# Fitting an antibody to TDRD12

How can an antibody grip a surface that mixes charged side chains, polar groups and exposed backbone? This site on TDRD12, a putative ATP-dependent RNA helicase from Bombyx mori, spreads all three across strands and loops, and a binder must compensate for the water it displaces from them.

Target sequence: LSKPKICWSQNKNTVKLKILIAGIEDYKLKIEDRAVAFSANHCDVEYGFKLELYGVVDVNKSRHSNKGQYVLVTMTKLMCRNWLALT

Starting antibody Fv: VH: QVQLVQSGAEVKKPGASVKVSCKAFGYTFTGHWMHWVRQAPGQGLEWVGYINPNEGFTTYAQKFQGRVTMTRDTSISTAYMELSRLRSDDTAVYYCARWDDKWDFGAFDVWGQGTMVTVSS VL: DIQMTQSPSSVSASVGDRVTIACRASQDISSYLNWYQQRPGKAPQLLIYASSSLQSGVPSRFSGSGSGTDFTLTINSLQPEDFATYYCQQKNHSPYTFGGGTKLEIK

The two are predicted to dock like this:
Amino acid sequence: LSKPKICWSQNKNTVKLKILIAGIEDYKLKIEDRAVAFSANHCDVEYGFKLELYGVVDVNKSRHSNKGQYVLVTMTKLMCRNWLALT
Amino acid sequence: QVQLVQSGAEVKKPGASVKVSCKAFGYTFTGHWMHWVRQAPGQGLEWVGYINPNEGFTTYAQKFQGRVTMTRDTSISTAYMELSRLRSDDTAVYYCARWDDKWDFGAFDVWGQGTMVTVSS
Amino acid sequence: DIQMTQSPSSVSASVGDRVTIACRASQDISSYLNWYQQRPGKAPQLLIYASSSLQSGVPSRFSGSGSGTDFTLTINSLQPEDFATYYCQQKNHSPYTFGGGTKLEIK
């Protein structure tokens, strides 16, 4: 099971996660209060990971989208403060 | 300073192929994805596809799948787009455009001057 | 695919006028919308990214607004060099798609 490269950024209100797989057609992404999980089959490779997040997110105000060059996950923080790390 | 310079205009017959080049100046060629966008005379902009110049990975719009090939030569900082089995409705100006990632608010910040490809009998 | 609809398709205006161009997305694209200017015979140039952020070197008479599905480009006090065609482009979801363009002509 391959782990894709990821990068992230934040402000006081949000955490953004880029999953660096280009040209993906289908993927599964699950956002929980304190976790995010990703899986996909792409070009005969199985990709996946699960991250236990540093803080708590508001699942209902979180979203994700296939940007073509990557998948973007935008998570709304439950508490508006900077995290010390992603996980 | 940053500049994309494309090859000259081409006139082709139906059924032929064309290969357009796009040479990059003033930046690290492999640090930015390269897209191709076309524009038929008097019409709007149509996305053709992109290439990751570092790895060579490509994605093409469905309309062009099977007829377009995008390549690059990193030693001369040049991207290429080849379109085969040309039809008269492929007559257009073809642009290369550099993708500036802006972390997640990406846009085409530098465009080549365009290459006119005319397909006629 | 996300469809982008621009209106009007053309507009006539005079130097000094204020012009507003609209762009509507077929689904929520948040603020992932760009505006490009194309002068006759020239390649497009980036004006605005992220709905409202001016690209470096773009005059402050250009402004963008909107989020979700409805976006506008506003040009205050038109100048002769602003007579061009303007395209919106979404980048919320691949494939990236352009609006049909709005041609701004001298009255």
């Amino acid at each position: 099971l391959s782990k894709p490269k990821i990068c992230w950024s934040q402000n006081k209100n949000t955490v953004k996660l880029k999953i660096l797989i280009a040209g993906i057609e289908d993927y599964k992404l699950k956002i929980e209060d304190r976790a995010v999980a990703f899986s996909a089959n792409h070009c005969d490779v199985e990709y996946g990971f699960k991250l236990e997040l540093y803080g708590v997110v508001d699942v209902n105000k979180s979203r994700h989208s296939n940007k073509g060059q990557y998948v973007l996950v935008t998570m709304t923080k439950l508490m508006c403060r900077n995290w010390l790390a992603l996980t | 300073q940053v500049q994309l310079v494309q090859s000259g205009a081409e006139v082709k017959k139906p059924g032929a192929s064309v290969k357009v080049s796009c040479k990059a100046f003033g930046y690290t060629f492999t640090g930015h994805w390269m897209h191709w966008v076309r524009q038929a005379p008097g019409q709007g902009l149509e996305w053709v596809g992109y290439i990751n110049p570092n790895e060579g990975f490509t994605t093409y719009a469905q309309k062009f799948q099977g007829r377009v090939t995008m390549t690059r030569d990193t030693s001369i900082s040049t991207a290429y787009m080849e379109l085969s089995r040309l039809r008269s409705d492929d007559t257009a100006v073809y642009y290369c455009a550099r993708w500036d990632d802006k972390w997640d608010f990406g846009a085409f910040d530098v465009w080549g001057q365009g290459t006119m490809v005319t397909v006629s009998s | 695919d996300i469809q982008m609809t621009q209106s009007p398709s053309s507009v006539s205006a005079s130097v000094g006028d204020r012009v507003t161009i609209a762009c509507r997305a077929s689904q929520d694209i948040s603020s992932y919308l760009n505006w490009y200017q194309q002068r006759p015979g020239k390649a497009p140039q980036l004006l605005i990214y992220a709905s409202s952020s001016l690209q470096s070197g773009v005059p402050s008479r250009f402004s963008g607004s909107g989020s979700g599905t409805d976006f506008t480009l506003t040009i205050n006090s038109l100048q002769p060099e602003d007579f061009a065609t303007y395209y919106c482009q979404q980048k919320n979801h691949s494939p990236y798609t352009f609006g049909g363009g709005t041609k701004l002509e001298i009255k």

Every structure and binding outcome here is computed rather than measured. Antibody residues are marked HC (heavy chain) or LC (light chain), and unmarked residues belong to the target; numbering is sequential along each chain. Each variant is built on, and compared with, the best design so far, called the incumbent.

## HC Thr59→Gln and HC Asp101→Tyr

HC Thr59, in CDR-H2, grazes Gly23, while HC Asp101, in CDR-H3, forms a salt bridge with Lys18. How would you rate glutamine and tyrosine in their places?

Result: Very harmful, most likely. No reliable binding pose emerges, so contacts cannot apportion the blame. The starting design stays.

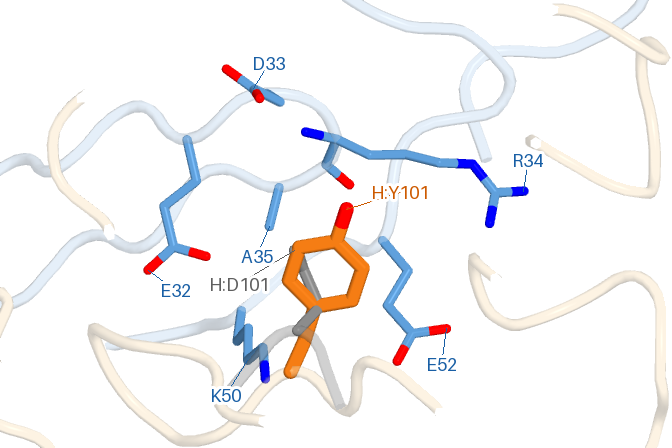
HC Asp101→Tyr, with the old binder overlaid on the new pose, shows the old side chain in gray, the new in orange, and target Glu32, Asp33, Arg34 and Glu52 in blue. Here and below, any dashes link polar atoms that lie close in one sampled model; the text goes by what most predictions agree on, which may be fewer bonds.

## HC Thr59→Lys and LC Ser94→Phe

HC Thr59 offers little contact, and LC Ser94, in CDR-L3, shares a backbone-to-backbone hydrogen bond with Asn66. Would these mutations be a step backward?

Result: No, a predicted step forward, and both are kept. HC Lys59 packs against Gly23 and forms a salt bridge with Glu25. LC Phe94 retains the backbone bond and rests against Asn66 and Gly68. Either charge pairing or added packing could account for the gain.

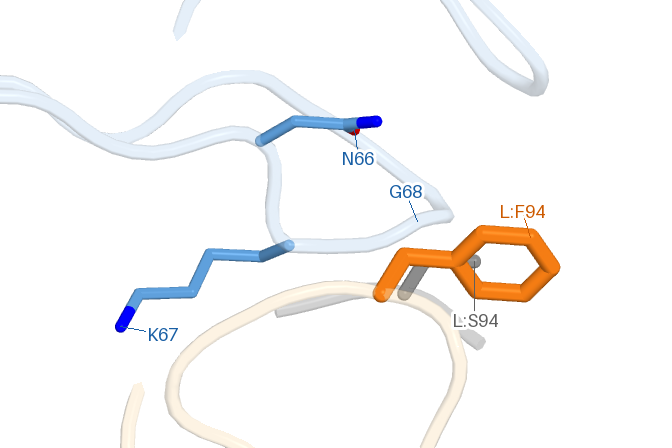
LC Ser94→Phe with target Asn66, Lys67 and Gly68.

## LC Asn92→Ser

LC Asn92, in CDR-L3, makes backbone hydrogen bonds to Ser65 and Lys67, plus another bond to Lys67. Does serine undermine what the incumbent does well?

Result: Yes, it undermines predicted binding and is dropped. LC Ser92 keeps only the Ser65 bond, and LC Lys91 now bonds to Lys67, bringing like charges close. Lost bonds and repulsion plausibly both contribute.

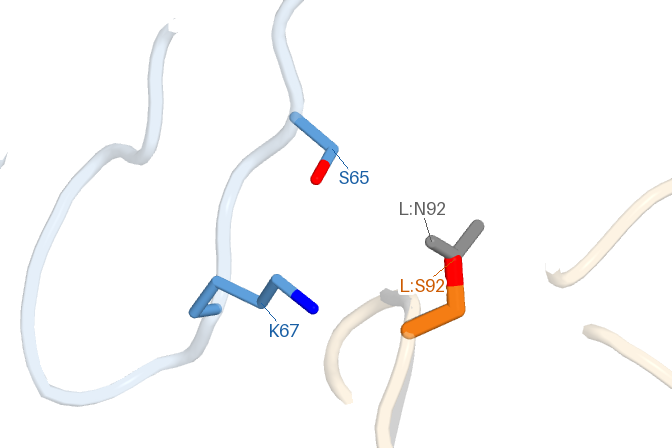
LC Asn92→Ser with target Ser65 and Lys67.

## LC Asn92→Asp

The same asparagine, bonded to Ser65 and Lys67, becomes aspartate. Does this compromise recognition of the target?

Result: No, predicted recognition improves, giving a new incumbent. LC Asp92 preserves both backbone bonds and adds salt bridges to Arg63 and Lys67. A negative side chain of similar shape appears to suit this basic patch.

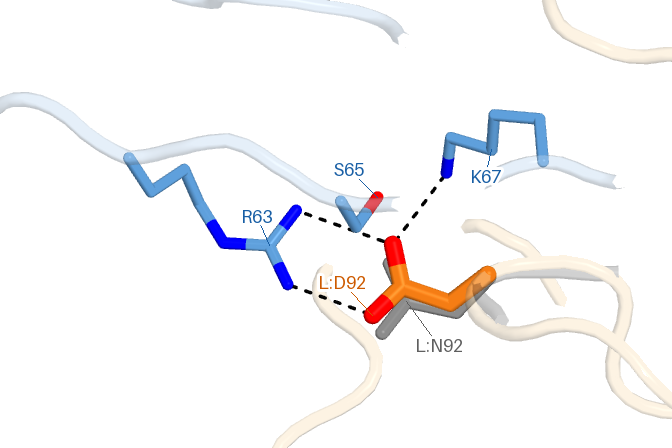
LC Asn92→Asp with target Arg63, Ser65 and Lys67.

## HC Asp101→Tyr

In the incumbent, HC Asp101 only brushes Lys18, Gln69 and Tyr70. Does the tyrosine variant bind less or more avidly?

Result: Far less avidly, by prediction, and it is discarded. This mutation alone suffices to lose a dependable pose. The ring may be too bulky here, though no contacts confirm that.

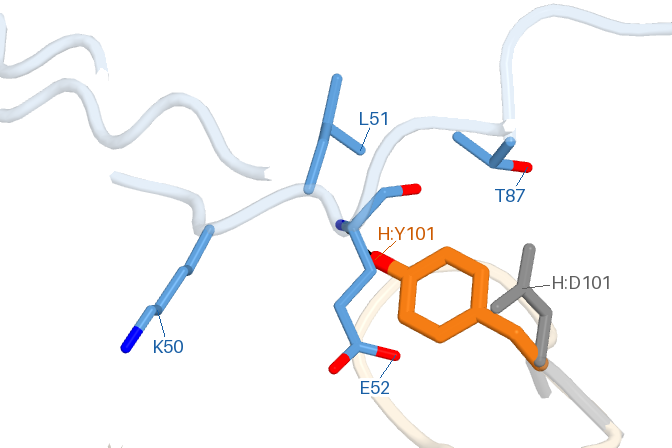
HC Asp101→Tyr, old binder overlaid on the new pose, with target Lys50, Leu51, Glu52 and Thr87.

## HC Lys59→His and HC Asp101→Gln

HC Lys59 bonds to the Gly23 backbone and pairs with Glu25; HC Asp101 makes only glancing contact. In the model, do these mutations tighten or loosen the complex?

Result: They loosen the modelled complex, and neither is kept. HC Gln101 gains a hydrogen bond to Tyr70, but HC His59 merely leans on Gly23. Losing the Glu25 salt bridge may outweigh the new bond.

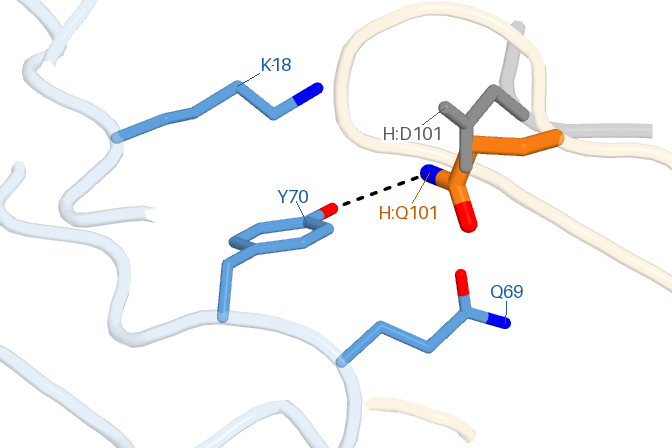
HC Asp101→Gln with target Lys18, Gln69 and Tyr70.

## HC Asp101→Glu and LC His93→Trp

HC Asp101 still hardly engages the target, and LC His93, in CDR-L3, skims Ser65 and Asn66. How would you rate enlarging both?

Result: Beneficial, most likely, and both carry forward. HC Glu101 hydrogen-bonds to and packs against Tyr70, while LC Trp93 covers Ser65 and Asn66. Greater reach may close gaps at either position.

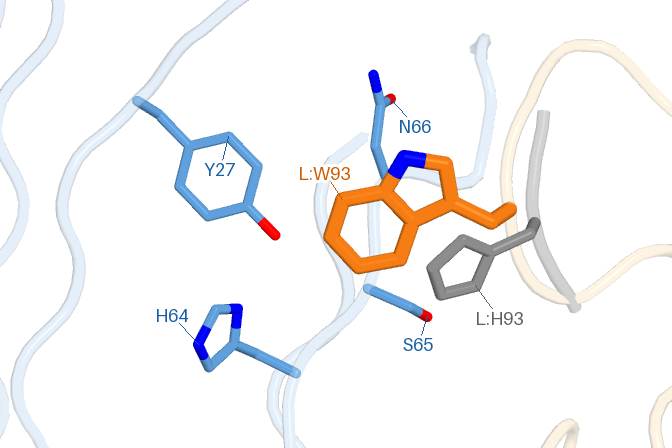
LC His93→Trp with target Tyr27, His64, Ser65 and Asn66.

## LC Phe94→His

LC Phe94 bonds to the Asn66 backbone and lies against Gly68. Would histidine be a step backward?

Result: No, the prediction is more like standing still, so phenylalanine stays. LC His94 makes the same two contacts, suggesting that either flat ring can cover the glycine.

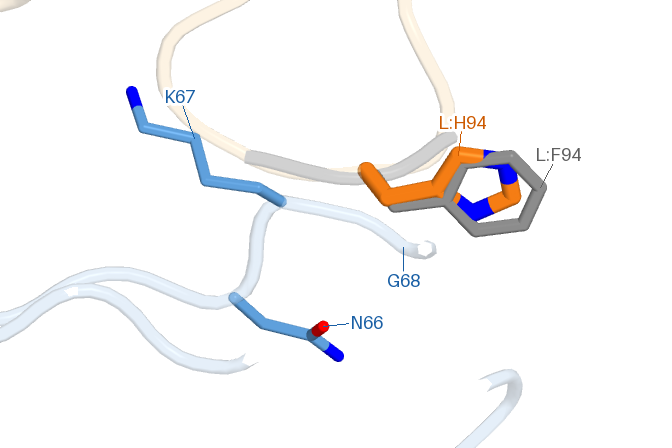
LC Phe94→His with target Asn66, Lys67 and Gly68.

## HC Trp103→Ser and LC Asp92→Glu

HC Trp103, in CDR-H3, lies across Trp8, Ser9, Lys16 and Lys18, with backbone bonds to Lys18 and Tyr70. LC Asp92 engages Arg63, Ser65 and Lys67. Do these mutations undermine the incumbent's strengths?

Result: Yes, severely in the prediction, and both are rejected. No trustworthy pose remains. Removing the broad tryptophan ring is a plausible cause, but the effect of LC Glu92 cannot be separated out.

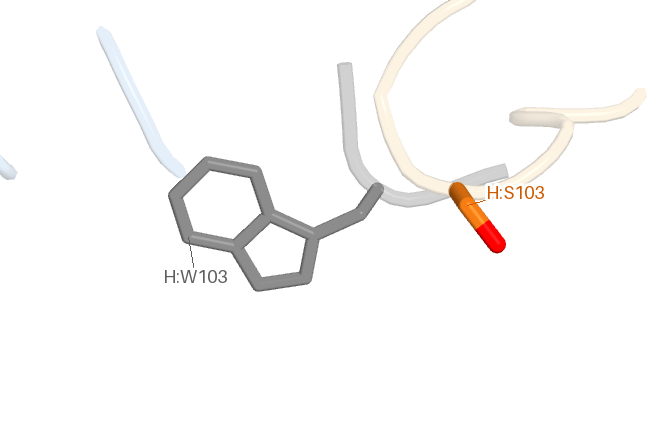
HC Trp103→Ser, old binder overlaid on the new pose, with no target residue near enough to draw.

## HC Tyr50→Trp and LC Lys91→Tyr

HC Tyr50, in CDR-H2, now just grazes Gly23 and Gly68. LC Lys91, in CDR-L3, makes a backbone hydrogen bond to Lys67. Does this pair of mutations compromise recognition?

Result: No, computed recognition improves, and both join the incumbent. HC Trp50 packs against Gly68 and Gln69, while LC Tyr91 keeps the backbone bond. The larger HC ring may help, as may removing a positive charge beside Lys67.

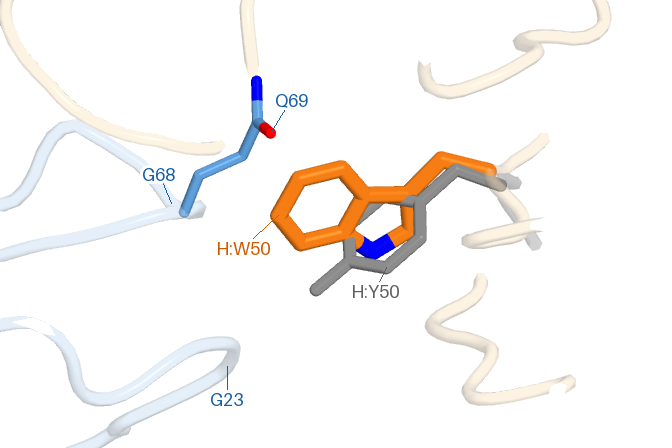
HC Tyr50→Trp with target Gly23, Gly68 and Gln69.

## HC Trp50→Arg and LC Tyr91→Lys

HC Trp50 covers Gly68 and Gln69, and LC Tyr91 bonds to Lys67. With both made basic, does the variant bind less or more avidly?

Result: It is expected to bind far less avidly, with no credible pose, so the incumbent stands. Earlier incumbents accommodate LC Lys91, which casts suspicion on HC Arg50 without isolating it.

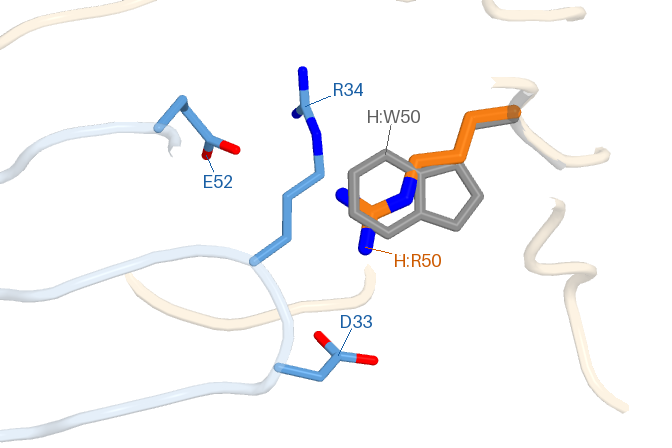
HC Trp50→Arg, old binder overlaid on the new pose, with target Asp33, Arg34 and Glu52.

## HC Trp103→Arg

HC Trp103 now spans Cys7, Trp8, Ser9, Lys16 and Lys18. Does arginine tighten or loosen the modelled complex?

Result: It greatly loosens the modelled complex and is dropped. The pose is too uncertain to read, but arginine probably sacrifices ring packing while bringing positive charge toward two target lysines.

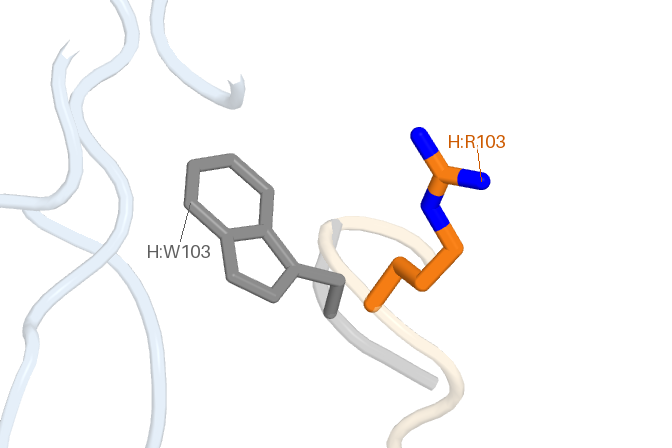
HC Trp103→Arg, old binder overlaid on the new pose, with no target residue within drawing range.

## HC Glu101→Leu and LC Asp28→Gln

HC Glu101 hydrogen-bonds to Gln69 and Tyr70 and packs against the latter. LC Asp28, in CDR-L1, has a backbone bond to Arg63. How would you rate these replacements?

Result: Neutral, most likely, and neither is adopted. HC Leu101 retains only the Tyr70 packing, while LC Gln28 adds a hydrogen bond to Arg63. Gains and losses may cancel, or both may be small.

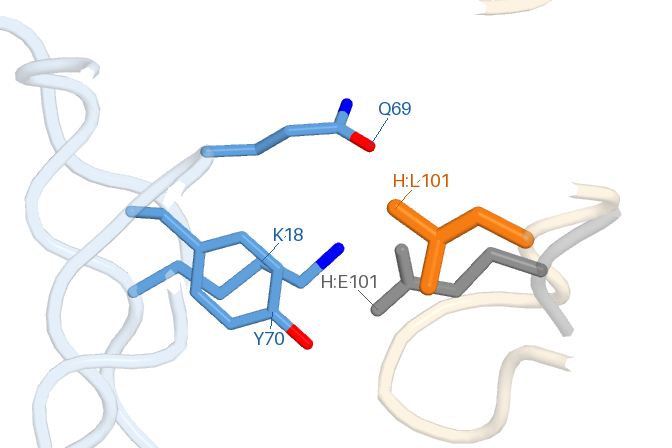
HC Glu101→Leu with target Lys18, Gln69 and Tyr70.

## LC Tyr91→Glu

LC Tyr91 holds Lys67 through a backbone hydrogen bond. Would glutamate be a step backward?

Result: No, a slight predicted step forward, and it is kept. LC Glu91 retains that bond and adds a salt bridge to Lys67, while LC Asp92 loses its own bridge to that lysine. This exchange of partners may explain why the gain is small.

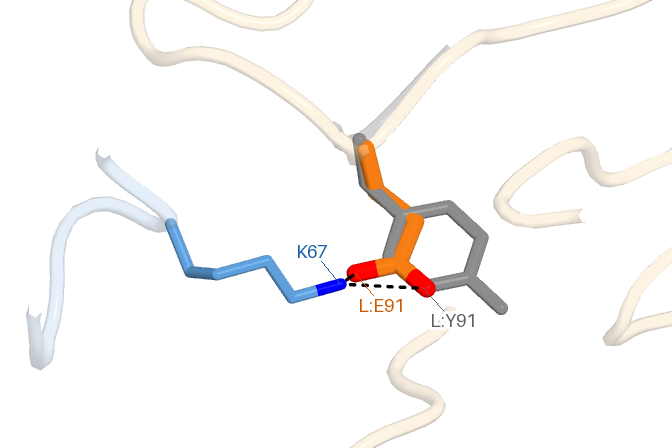
LC Tyr91→Glu with target Lys67.

## What this target wants

The best design overall is the LC Tyr91→Glu variant, which also carries HC Trp50, HC Lys59, HC Glu101, LC Asp92, LC Trp93 and LC Phe94. It is predicted to bind far better than the start, with a confidently modelled interface.

Final sequence: VH: QVQLVQSGAEVKKPGASVKVSCKAFGYTFTGHWMHWVRQAPGQGLEWVGWINPNEGFTKYAQKFQGRVTMTRDTSISTAYMELSRLRSDDTAVYYCARWDEKWDFGAFDVWGQGTMVTVSS VL: DIQMTQSPSSVSASVGDRVTIACRASQDISSYLNWYQQRPGKAPQLLIYASSSLQSGVPSRFSGSGSGTDFTLTINSLQPEDFATYYCQQEDWFPYTFGGGTKLEIK

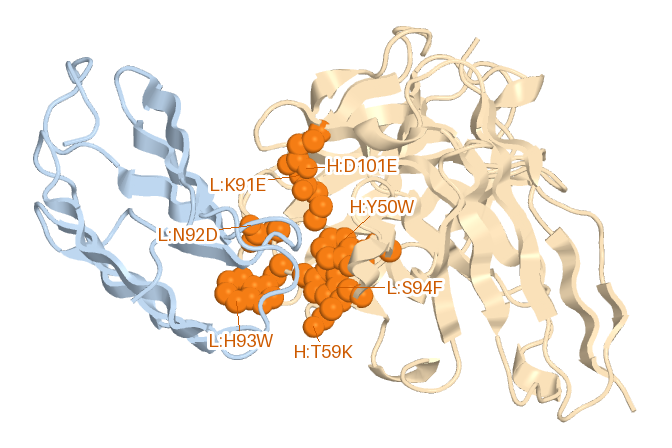
The whole final complex, with the target pale blue, the binder pale orange and side chains that differ from the start as orange spheres.

The predictions favor complementary charges: acidic side chains at LC 91 and LC 92 facing Lys67 and Arg63, and probably lysine at HC 59 facing Glu25. They also favor broad rings, most clearly HC Trp103 across the strands bearing Trp8 and Lys18. Paired mutations lend support to HC Trp50 over Gly68 and Gln69, LC Trp93 over Ser65 and Asn66, and a ring at LC 94, where phenylalanine and histidine perform alike. HC 101 seems suited to a medium-sized side chain that reaches Tyr70.

The predictions disfavor tyrosine at HC 101, serine at LC 92, giving up HC Trp103 and, less certainly, positive charge at HC 50 or LC 91.